Side-chain swaps in a nanobody against a DUF2087 domain-containing protein

Target, a DUF2087 domain-containing protein: MGSLWQAAFAALQHSEFREGYAQLVLGTDPKSVDPEVLRRLESTGLLSVKNGQLAVNPEFFAQSLQLDQQAKPQGPTRYLRLEKLGMMPTNLRDRREVLSLICRRLFEPGKHYPEREVNSLLRVVSDDVSGLRRALVDGGLLARIPDGSSYWLTDSELSATP

Starting nanobody, numbered sequentially along the chain: QVQLQESGGGLVQPGGSLRLSCAASGRTLSTNSMSWFRQAPGKEREFVAVAFGRTGYTFYADSVQGRFTVSRDDAKNTVYLQMNSLKPEDTAVYYCAINVLYDYYGFEDYWGQGTQVTVSS

Modelled complex:
Amino acid sequence: MGSLWQAAFAALQHSEFREGYAQLVLGTDPKSVDPEVLRRLESTGLLSVKNGQLAVNPEFFAQSLQLDQQAKPQGPTRYLRLEKLGMMPTNLRDRREVLSLICRRLFEPGKHYPEREVNSLLRVVSDDVSGLRRALVDGGLLARIPDGSSYWLTDSELSATP
Amino acid sequence: QVQLQESGGGLVQPGGSLRLSCAASGRTLSTNSMSWFRQAPGKEREFVAVAFGRTGYTFYADSVQGRFTVSRDDAKNTVYLQMNSLKPEDTAVYYCAINVLYDYYGFEDYWGQGTQVTVSS
């Protein structure tokens, strides 16, 4: 099971879903909200049923924080806390899985980035930006022009997202 | 990859009933919403009903409220649409759809091929 709070965060970055959620918080009848918006909000865990009525899930945020503290993440996310990279794994398989997850979360396939933008994105997940950037390049997950002026996801990362 | 197969369509008299089924393969659907849409000739595809995966809540278009019932059997990866008190206006190709959360940033809809429902005297 993936992390529901991340899906909710991703949905709410879009104004139409954020506005729909706000309408439900303010007590708007769910029947007056676009069914597509309702369907997507519900899939993230932001909605619940109370007394037979679709409503916002008032405990979603507390439950999400509680799960993050109690359960160890599965797979590569076990090395992350609130999307931050802790210690780099010493196991090479785990290291590649963590680095691959970071790449897919931060970079768009087919987009090219100047080094300053790469650094800004990596700062979200690590205080050691240059170390992380080097690990991604050395691991073959990011490609670059030799002078470092442009970075992009390698073909191996493109094939991981159909 | 998710594959959806609708069945149960056919010809029925006004006032009659039909039950549509949509079986899914390739993915367990317990947390995914499963929806019914319909498209009459020359019209845009319109929403009919949804059974939400996480809450179990059901939601209906106004035009079918009280006459249609959506339900799901997660053990069989199947969603049903019970259609009662059918009217000629319900004549359409009915499509099953599933909304899949594709990693953190994406949603992907999968659609069936459709099944014809014709309500005619």
């Amino acid at each position: 099971m993936g992390s529901l709070w991340q899906a909710a965060f991703a949905a709410l970055q879009h104004s139409e879903f954020r506005e729909g959620y706000a309408q439900l918080v303010l007590g708007t009848d769910p029947k007056s909200v676009d069914p597509e918006v309702l369907r997507r909000l519900e899939s993230t865990g932001l909605l619940s049923v109370k007394n037979g009525q679709l409503a916002v899930n008032p405990e979603f945020f507390a439950q999400s924080l509680q799960l993050d503290q109690q359960a160890k993440p599965q797979g590569p996310t076990r090395y992350l806390r609130l999307e931050k990279l802790g210690m780099m794994p010493t196991n090479l398989r785990d290291r590649r899985e963590v680095l691959s997850l970071i790449c897919r979360r931060l970079f768009e396939p087919g987009k090219h980035y100047p080094e300053r933008e790469v650094n800004s994105l990596l700062r979200v997940v690590s205080d050691d930006v240059s170390g992380l950037r080097r690990a991604l390049v050395d691991g073959g997950l990011l490609a670059r022009i030799p002078d470092g002026s442009s970075y992009w996801l390698t073909d191996s990362e493109l094939s991981a997202t159909p | 990859q998710v594959q959806l197969q609708e069945s149960g369509g056919g010809l029925v008299q006004p006032g009659g009933s039909l039950r549509l089924s949509c079986a899914a393969s390739g993915r367990t659907l317990s947390t995914n919403s499963m929806s019914w849409f319909r498209q009459a000739p020359g019209k845009e595809r319109e929403f009919v009903a949804v059974a939400f995966g996480r809450t179990g809540y059901t939601f209906y278009a106004d035009s079918v409220q009280g006459r249609f019932t959506v339900s799901r059997d997660d053990a069989k990866n199947t969603v049903y649409l019970q259609m009662n008190s059918l009217k000629p206006e319900d004549t359409a190709v009915y499509y099953c759809a599933i909304n899949v959360l594709y990693d953190y940033y994406g949603f992907e809809d999968y659609w069936g091929q459709g099944t014809q429902v014709t309500v005619s005297s």

All structures and binding effects here come from computation, not from measurement.

1. What p.Tyr57Leu did to predicted binding, relative to the starting design, was improve it greatly. The original nanobody had no reliable pose, whereas Leu57 in CDR2 settled against target Val49, Gln53 and Leu54. A compact aliphatic side chain probably suited this largely nonpolar strand surface better than a phenol. The variant became the template, meaning the best design so far and the basis for further swaps.

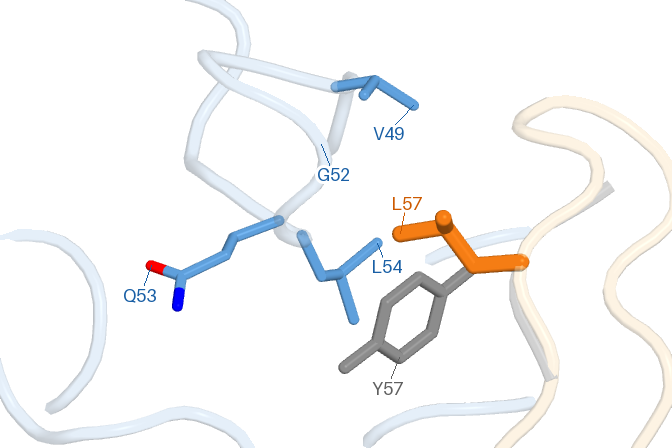
The p.Tyr57Leu swap (old side chain gray, new orange) with target Val49, Gly52, Gln53 and Leu54 (blue), the old binder overlaid on the new pose. Only one of the repeated predictions is pictured each time, with dashes for its possible hydrogen bonds; the text follows the consensus of the predictions, so the two can differ.

2. For p.Gly53Glu, the computed call was worse. This CDR2 position only grazed target Glu42 with either residue, and new contacts from binder Ser33, Ser35 and Val50 to target Arg39 did not compensate. Charge repulsion may have contributed, as may the loss of glycine's backbone freedom.

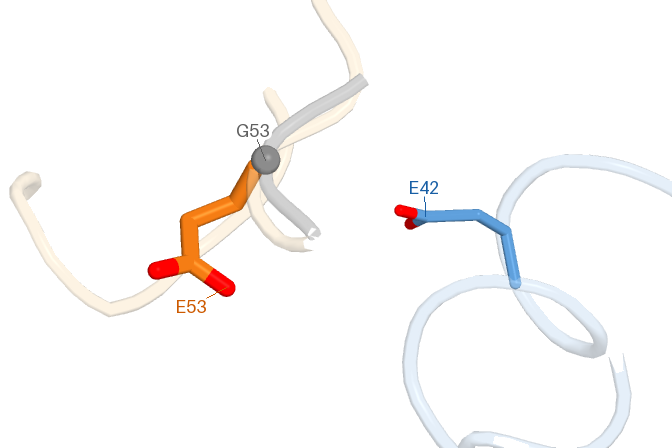
The p.Gly53Glu swap beside target Glu42.

3. Taken on its own, p.Ser35Leu appeared to disfavor modelled binding. Ser35 in CDR1 had hardly reached target Arg39, while leucine rested against it. The extra contact did not pay off, perhaps because it crowded a charged side chain.

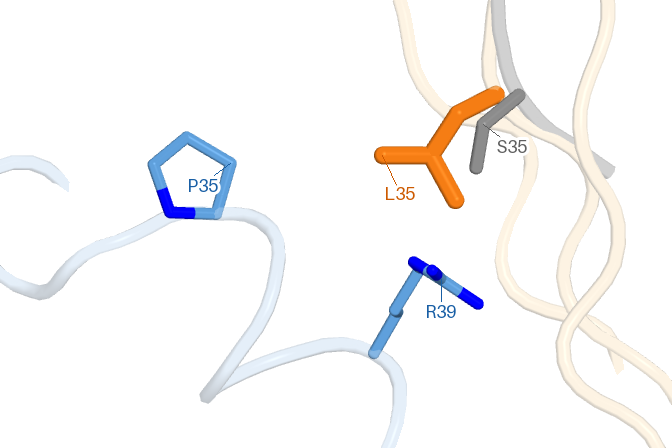
The p.Ser35Leu swap with target Pro35 and Arg39.

4. With p.Gly53Ala on the binder, predicted binding was down against the template. Alanine still only brushed target Glu42. Binder Ser33 and Ser35 gained contacts with target Arg39, but binder Leu101 left target Ser43 and Thr44. Since even a neutral methyl hurt, the loop probably depended on glycine's size or flexibility.

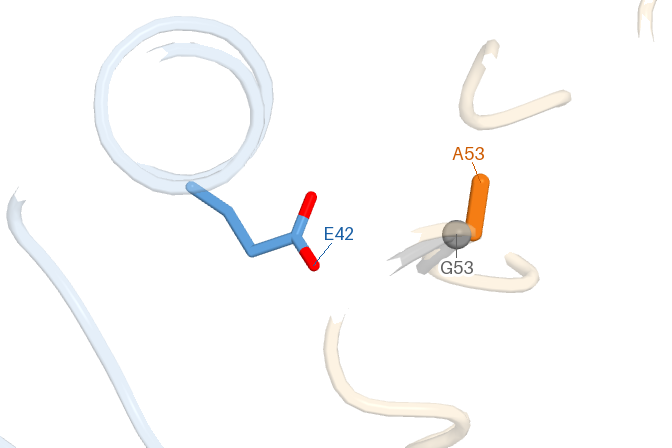
The p.Gly53Ala swap beside target Glu42.

5. What p.Phe59Tyr did to expected binding was essentially nothing. Either ring at this CDR2 position lay against target Pro30, Lys31, Leu38 and Leu54. Tyrosine added a hydrogen bond to the target's Leu54 backbone, and binder Leu57 reached target Gly52. The bond may only have repaid the cost of taking a hydroxyl out of water. The template kept Phe59.

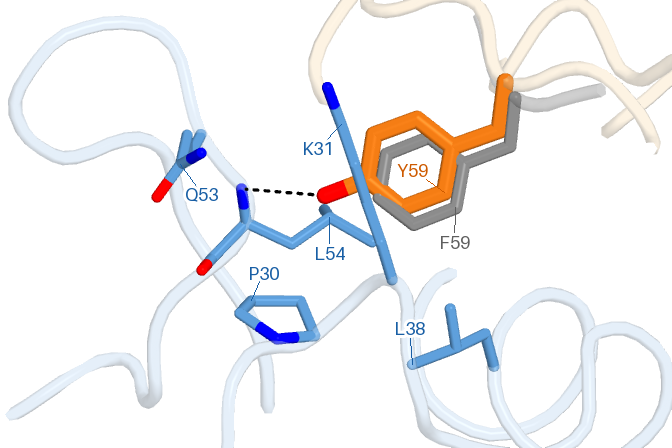
The p.Phe59Tyr swap with target Pro30, Lys31, Leu38, Gln53 and Leu54.

6. For p.Ser33Asn + p.Phe52Arg, the prediction was far worse, with no dependable pose. Ser33 in CDR1 had hydrogen-bonded to the target's Glu42 and Arg39 backbone, while Phe52 in CDR2 had covered target Leu38, Arg39, Glu42 and Leu54. Either a cation near that arginine or disrupted hydrogen bonds could have been responsible, and this round could not separate them.

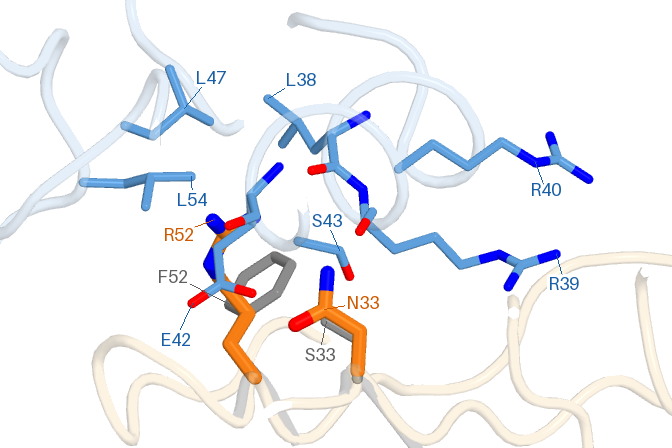
The p.Ser33Asn + p.Phe52Arg variant overlaid on the earlier pose, with target Leu38, Arg39, Glu42 and Leu54 among the residues drawn.

7. By itself, p.Ser35Arg appeared to disfavor predicted binding strongly. Serine's light contact with target Arg39 gave way to a binder that could not be placed with confidence. A long cation facing another arginine plausibly added repulsion to crowding.

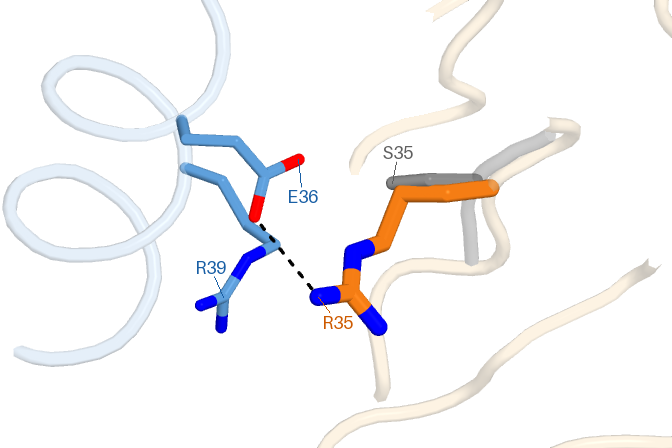
The p.Ser35Arg swap with target Glu36 and Arg39.

8. With p.Phe59Trp + p.Asn99Leu on the binder, computed binding was up against the template. Trp59 kept phenylalanine's target partners, Pro30, Lys31, Leu38 and Leu54. In CDR3, Asn99 had touched target Arg40 and hydrogen-bonded to target Ser43, whereas Leu99 packed against both and against target Arg39, probably using the arginines' hydrocarbon stems. Binder Val50 and Phe107 gained target Arg39 and Thr44, respectively, while binder Thr55 and Leu101 lost target Leu54 and Thr44. Neither swap could take sole credit here, and both entered the template.

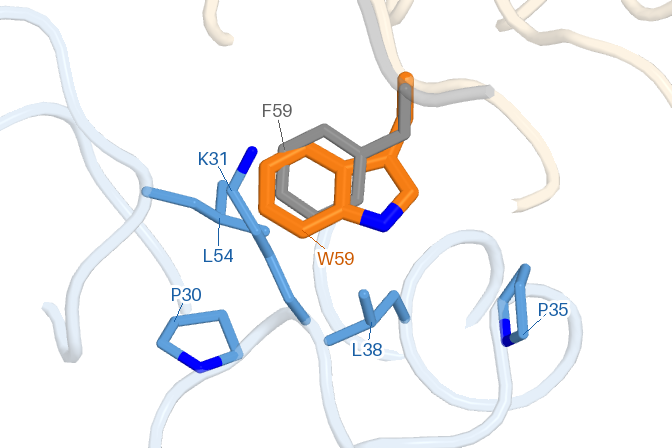
The p.Phe59Trp swap with target Pro30, Lys31, Pro35, Leu38 and Leu54.

9. What p.Phe52Leu did to modelled binding was reduce it sharply. Leucine held on to target Arg39, Glu42 and Leu54 but no longer reached Leu38, and binder Thr55 regaining target Leu54 did not make up for it. The site seemed to need the breadth of a ring as well as hydrophobicity.

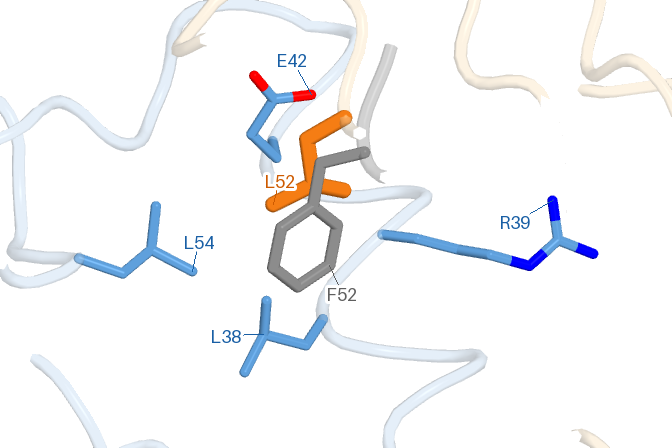
The p.Phe52Leu swap with target Leu38, Arg39, Glu42 and Leu54.

10. For p.Glu108Tyr, the computed call was no real difference. Neither residue at this CDR3 position engaged the target consistently. The pose shifted, giving binder Asp62 a salt bridge to target Lys31 while binder Asp103 let go of target Gly2 and Ser3, possibly an even trade. The template kept Glu108.

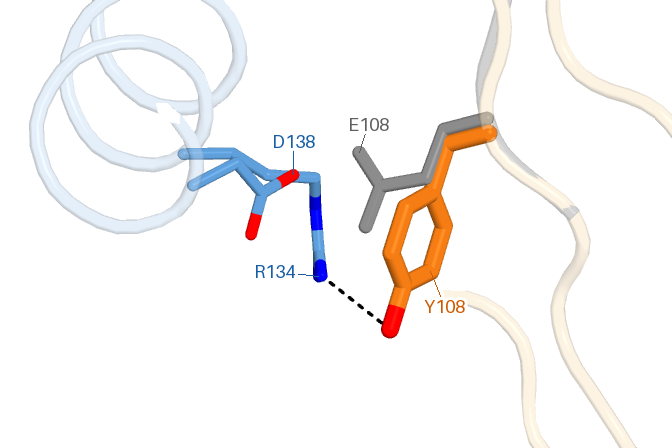
The p.Glu108Tyr swap with target Arg134 and Asp138, the old binder overlaid on the new pose.

11. Taken alone, p.Ser35Gln appeared to weaken predicted binding severely. Glutamine packed against and hydrogen-bonded to target Arg39, which serine had only skimmed. Despite some gains nearby, the binder's framework Phe37 lost that arginine, and binder Asp103 lost its bond to the target's Ser3 backbone. Nonpolar, charged and polar replacements had all done worse than serine, suggesting that size was the shared problem.

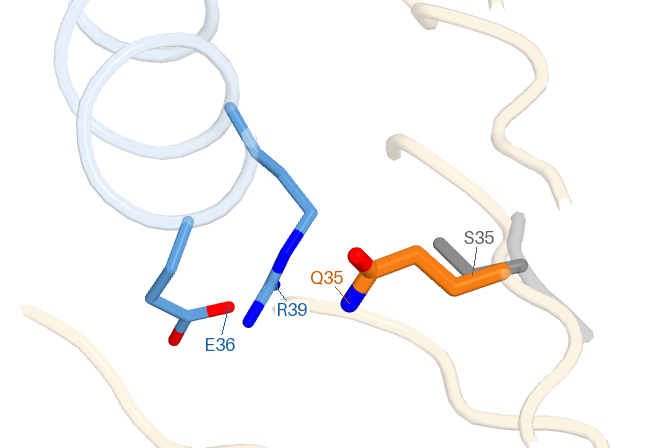
The p.Ser35Gln swap with target Glu36 and Arg39, the old binder overlaid on the new pose.

12. With p.Thr55Tyr on the binder, expected binding fell far below the template's. Thr55 in CDR2 had held target Glu42 through packing and through backbone and side-chain hydrogen bonds. Tyrosine lost all of that, retaining only target Ser48 and Val49. Binder Phe52 also left target Leu38, and binder Tyr104 lost its bond to target Gln6. The bulky ring likely pushed the loop out of place.

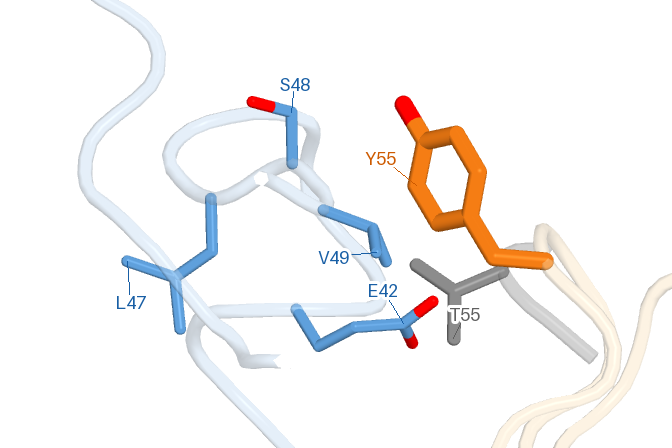
The p.Thr55Tyr swap with target Glu42, Leu47, Ser48 and Val49, the old binder overlaid on the new pose.

13. For p.Leu99Asn, the prediction was far worse. Asparagine kept target Arg40 but gave up Arg39 and Ser43, and binder Val50 lost target Arg39 too. Binder Thr55 and Leu101 recovered their earlier packing to no avail. This reversal isolated Leu99 as important, at least alongside Trp59, and left the tryptophan's own benefit unproven.

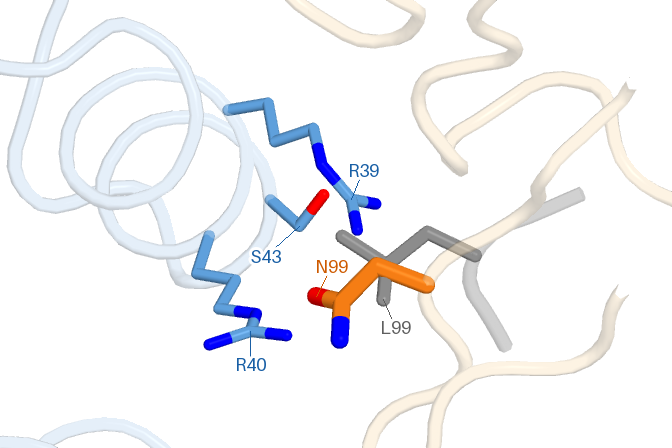
The p.Leu99Asn swap with target Arg39, Arg40 and Ser43.

14. On its own, p.Leu29Asp appeared to favor computed binding. Neither side chain at this CDR1 position made lasting contact with the target. In the binder's CDR3, Tyr105 gained packing on target Gln6, Tyr104 lost its bond to that residue, and Asp103 left target Gly2 and Ser3. These contacts did not explain the gain. Asp29 joined the template.

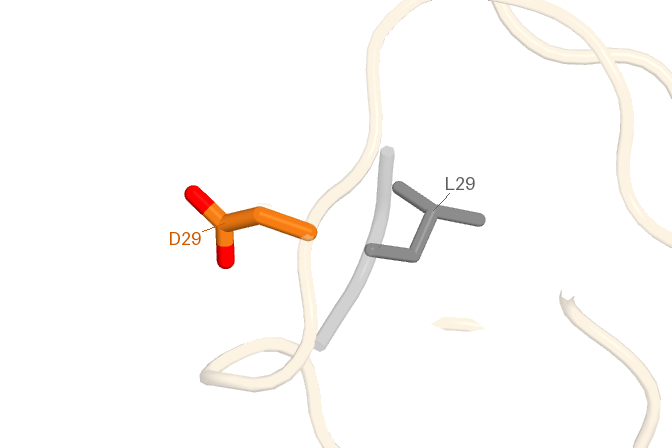
The p.Leu29Asp swap, the old binder overlaid on the new pose, with no target residue near enough to draw.

15. With p.Thr55Val on the binder, predicted binding was flat against the template. Valine dropped the side-chain hydrogen bond to target Glu42 but preserved the backbone one, along with packing on target Glu42, Ser48, Val49 and Leu54. Set beside the tyrosine result, this suggested that a small branched shape mattered more than the hydroxyl. Thr55 stayed.

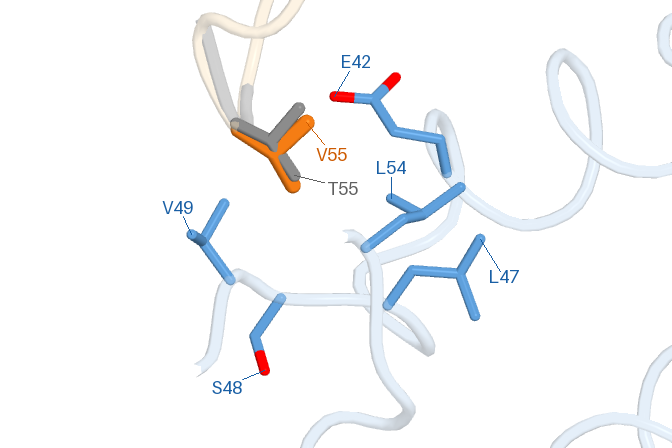
The p.Thr55Val swap with target Glu42, Leu47, Ser48, Val49 and Leu54, the old binder overlaid on the new pose.

16. What p.Asp103Asn did to modelled binding was next to nothing. In this template the CDR3 aspartate had no persistent target partner, and asparagine found none, so the charge seemed dispensable. The swap was not kept.

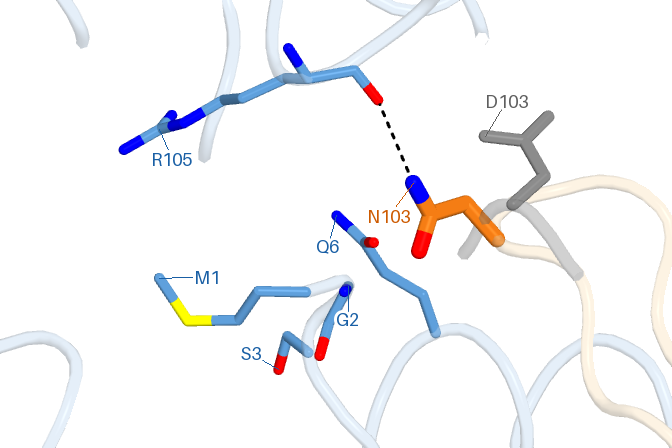
The p.Asp103Asn swap with target Met1, Gly2, Ser3, Gln6 and Arg105, the old binder overlaid on the new pose.

17. For p.Arg54Lys + p.Val100Ser, the computed call was worse. Lys54 in CDR2 retained packing on target Glu42 and Ser43 and its backbone bond to Glu42, but lost arginine's contact with target Leu4 and its bond to the Ser43 backbone. Position 100 in CDR3 had no stable target contact either way, though binder Tyr105 lost target Gln6. Lysine's shorter reach was a plausible cause, but an effect through CDR3 could not be excluded.

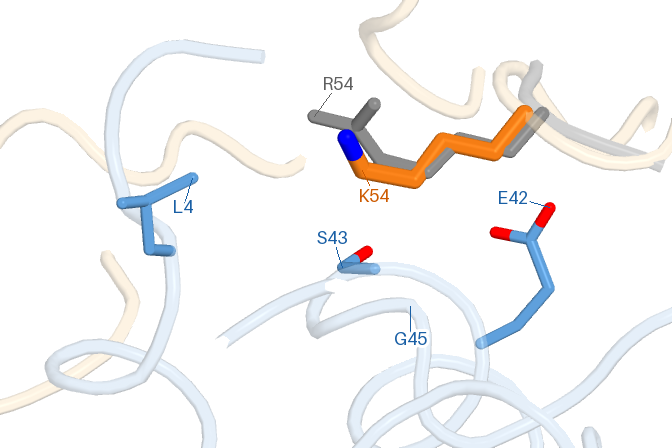
The p.Arg54Lys swap with target Leu4, Glu42, Ser43 and Gly45.

The best design was the round 14 template, carrying p.Leu29Asp + p.Tyr57Leu + p.Phe59Trp + p.Asn99Leu. It was predicted to bind far better than the start, with moderate confidence in its interface.

Final sequence: QVQLQESGGGLVQPGGSLRLSCAASGRTDSTNSMSWFRQAPGKEREFVAVAFGRTGLTWYADSVQGRFTVSRDDAKNTVYLQMNSLKPEDTAVYYCAILVLYDYYGFEDYWGQGTQVTVSS

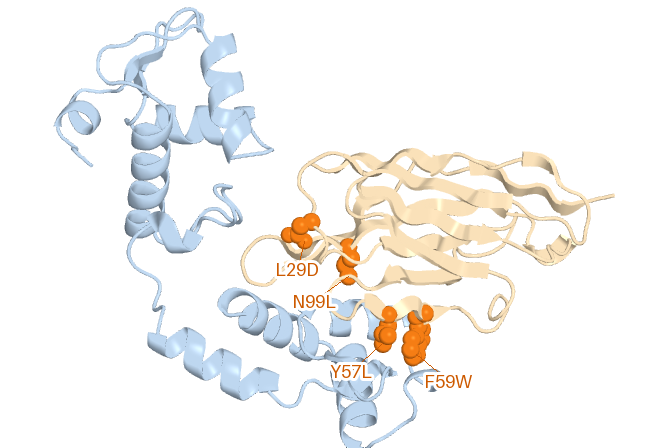
The whole final complex, with the target pale blue, the binder pale orange and the side chains changed from the start as orange spheres.

For this target, the predictions favored a binder gripping the helix around Arg39 and Glu42 and the strands at Val49 and Leu54. The binder's CDR2 did much of the work, with an aromatic ring at 52, glycine at 53, probably arginine at 54, a small branched residue at 55, leucine at 57 and an aromatic at 59. In CDR3, leucine at 99 suited target Arg39 and Arg40, which also formed salt bridges with binder Asp109, a position never varied. In CDR1, Ser33 bonded to target Glu42, and aspartate was preferred at 29 for unclear reasons.

The predictions argued against enlarging binder Ser35 or Gly53, removing the ring at 52, putting a bulky ring at 55 or 57, or returning 99 to asparagine. An added contact or hydrogen bond was not enough by itself to improve a design.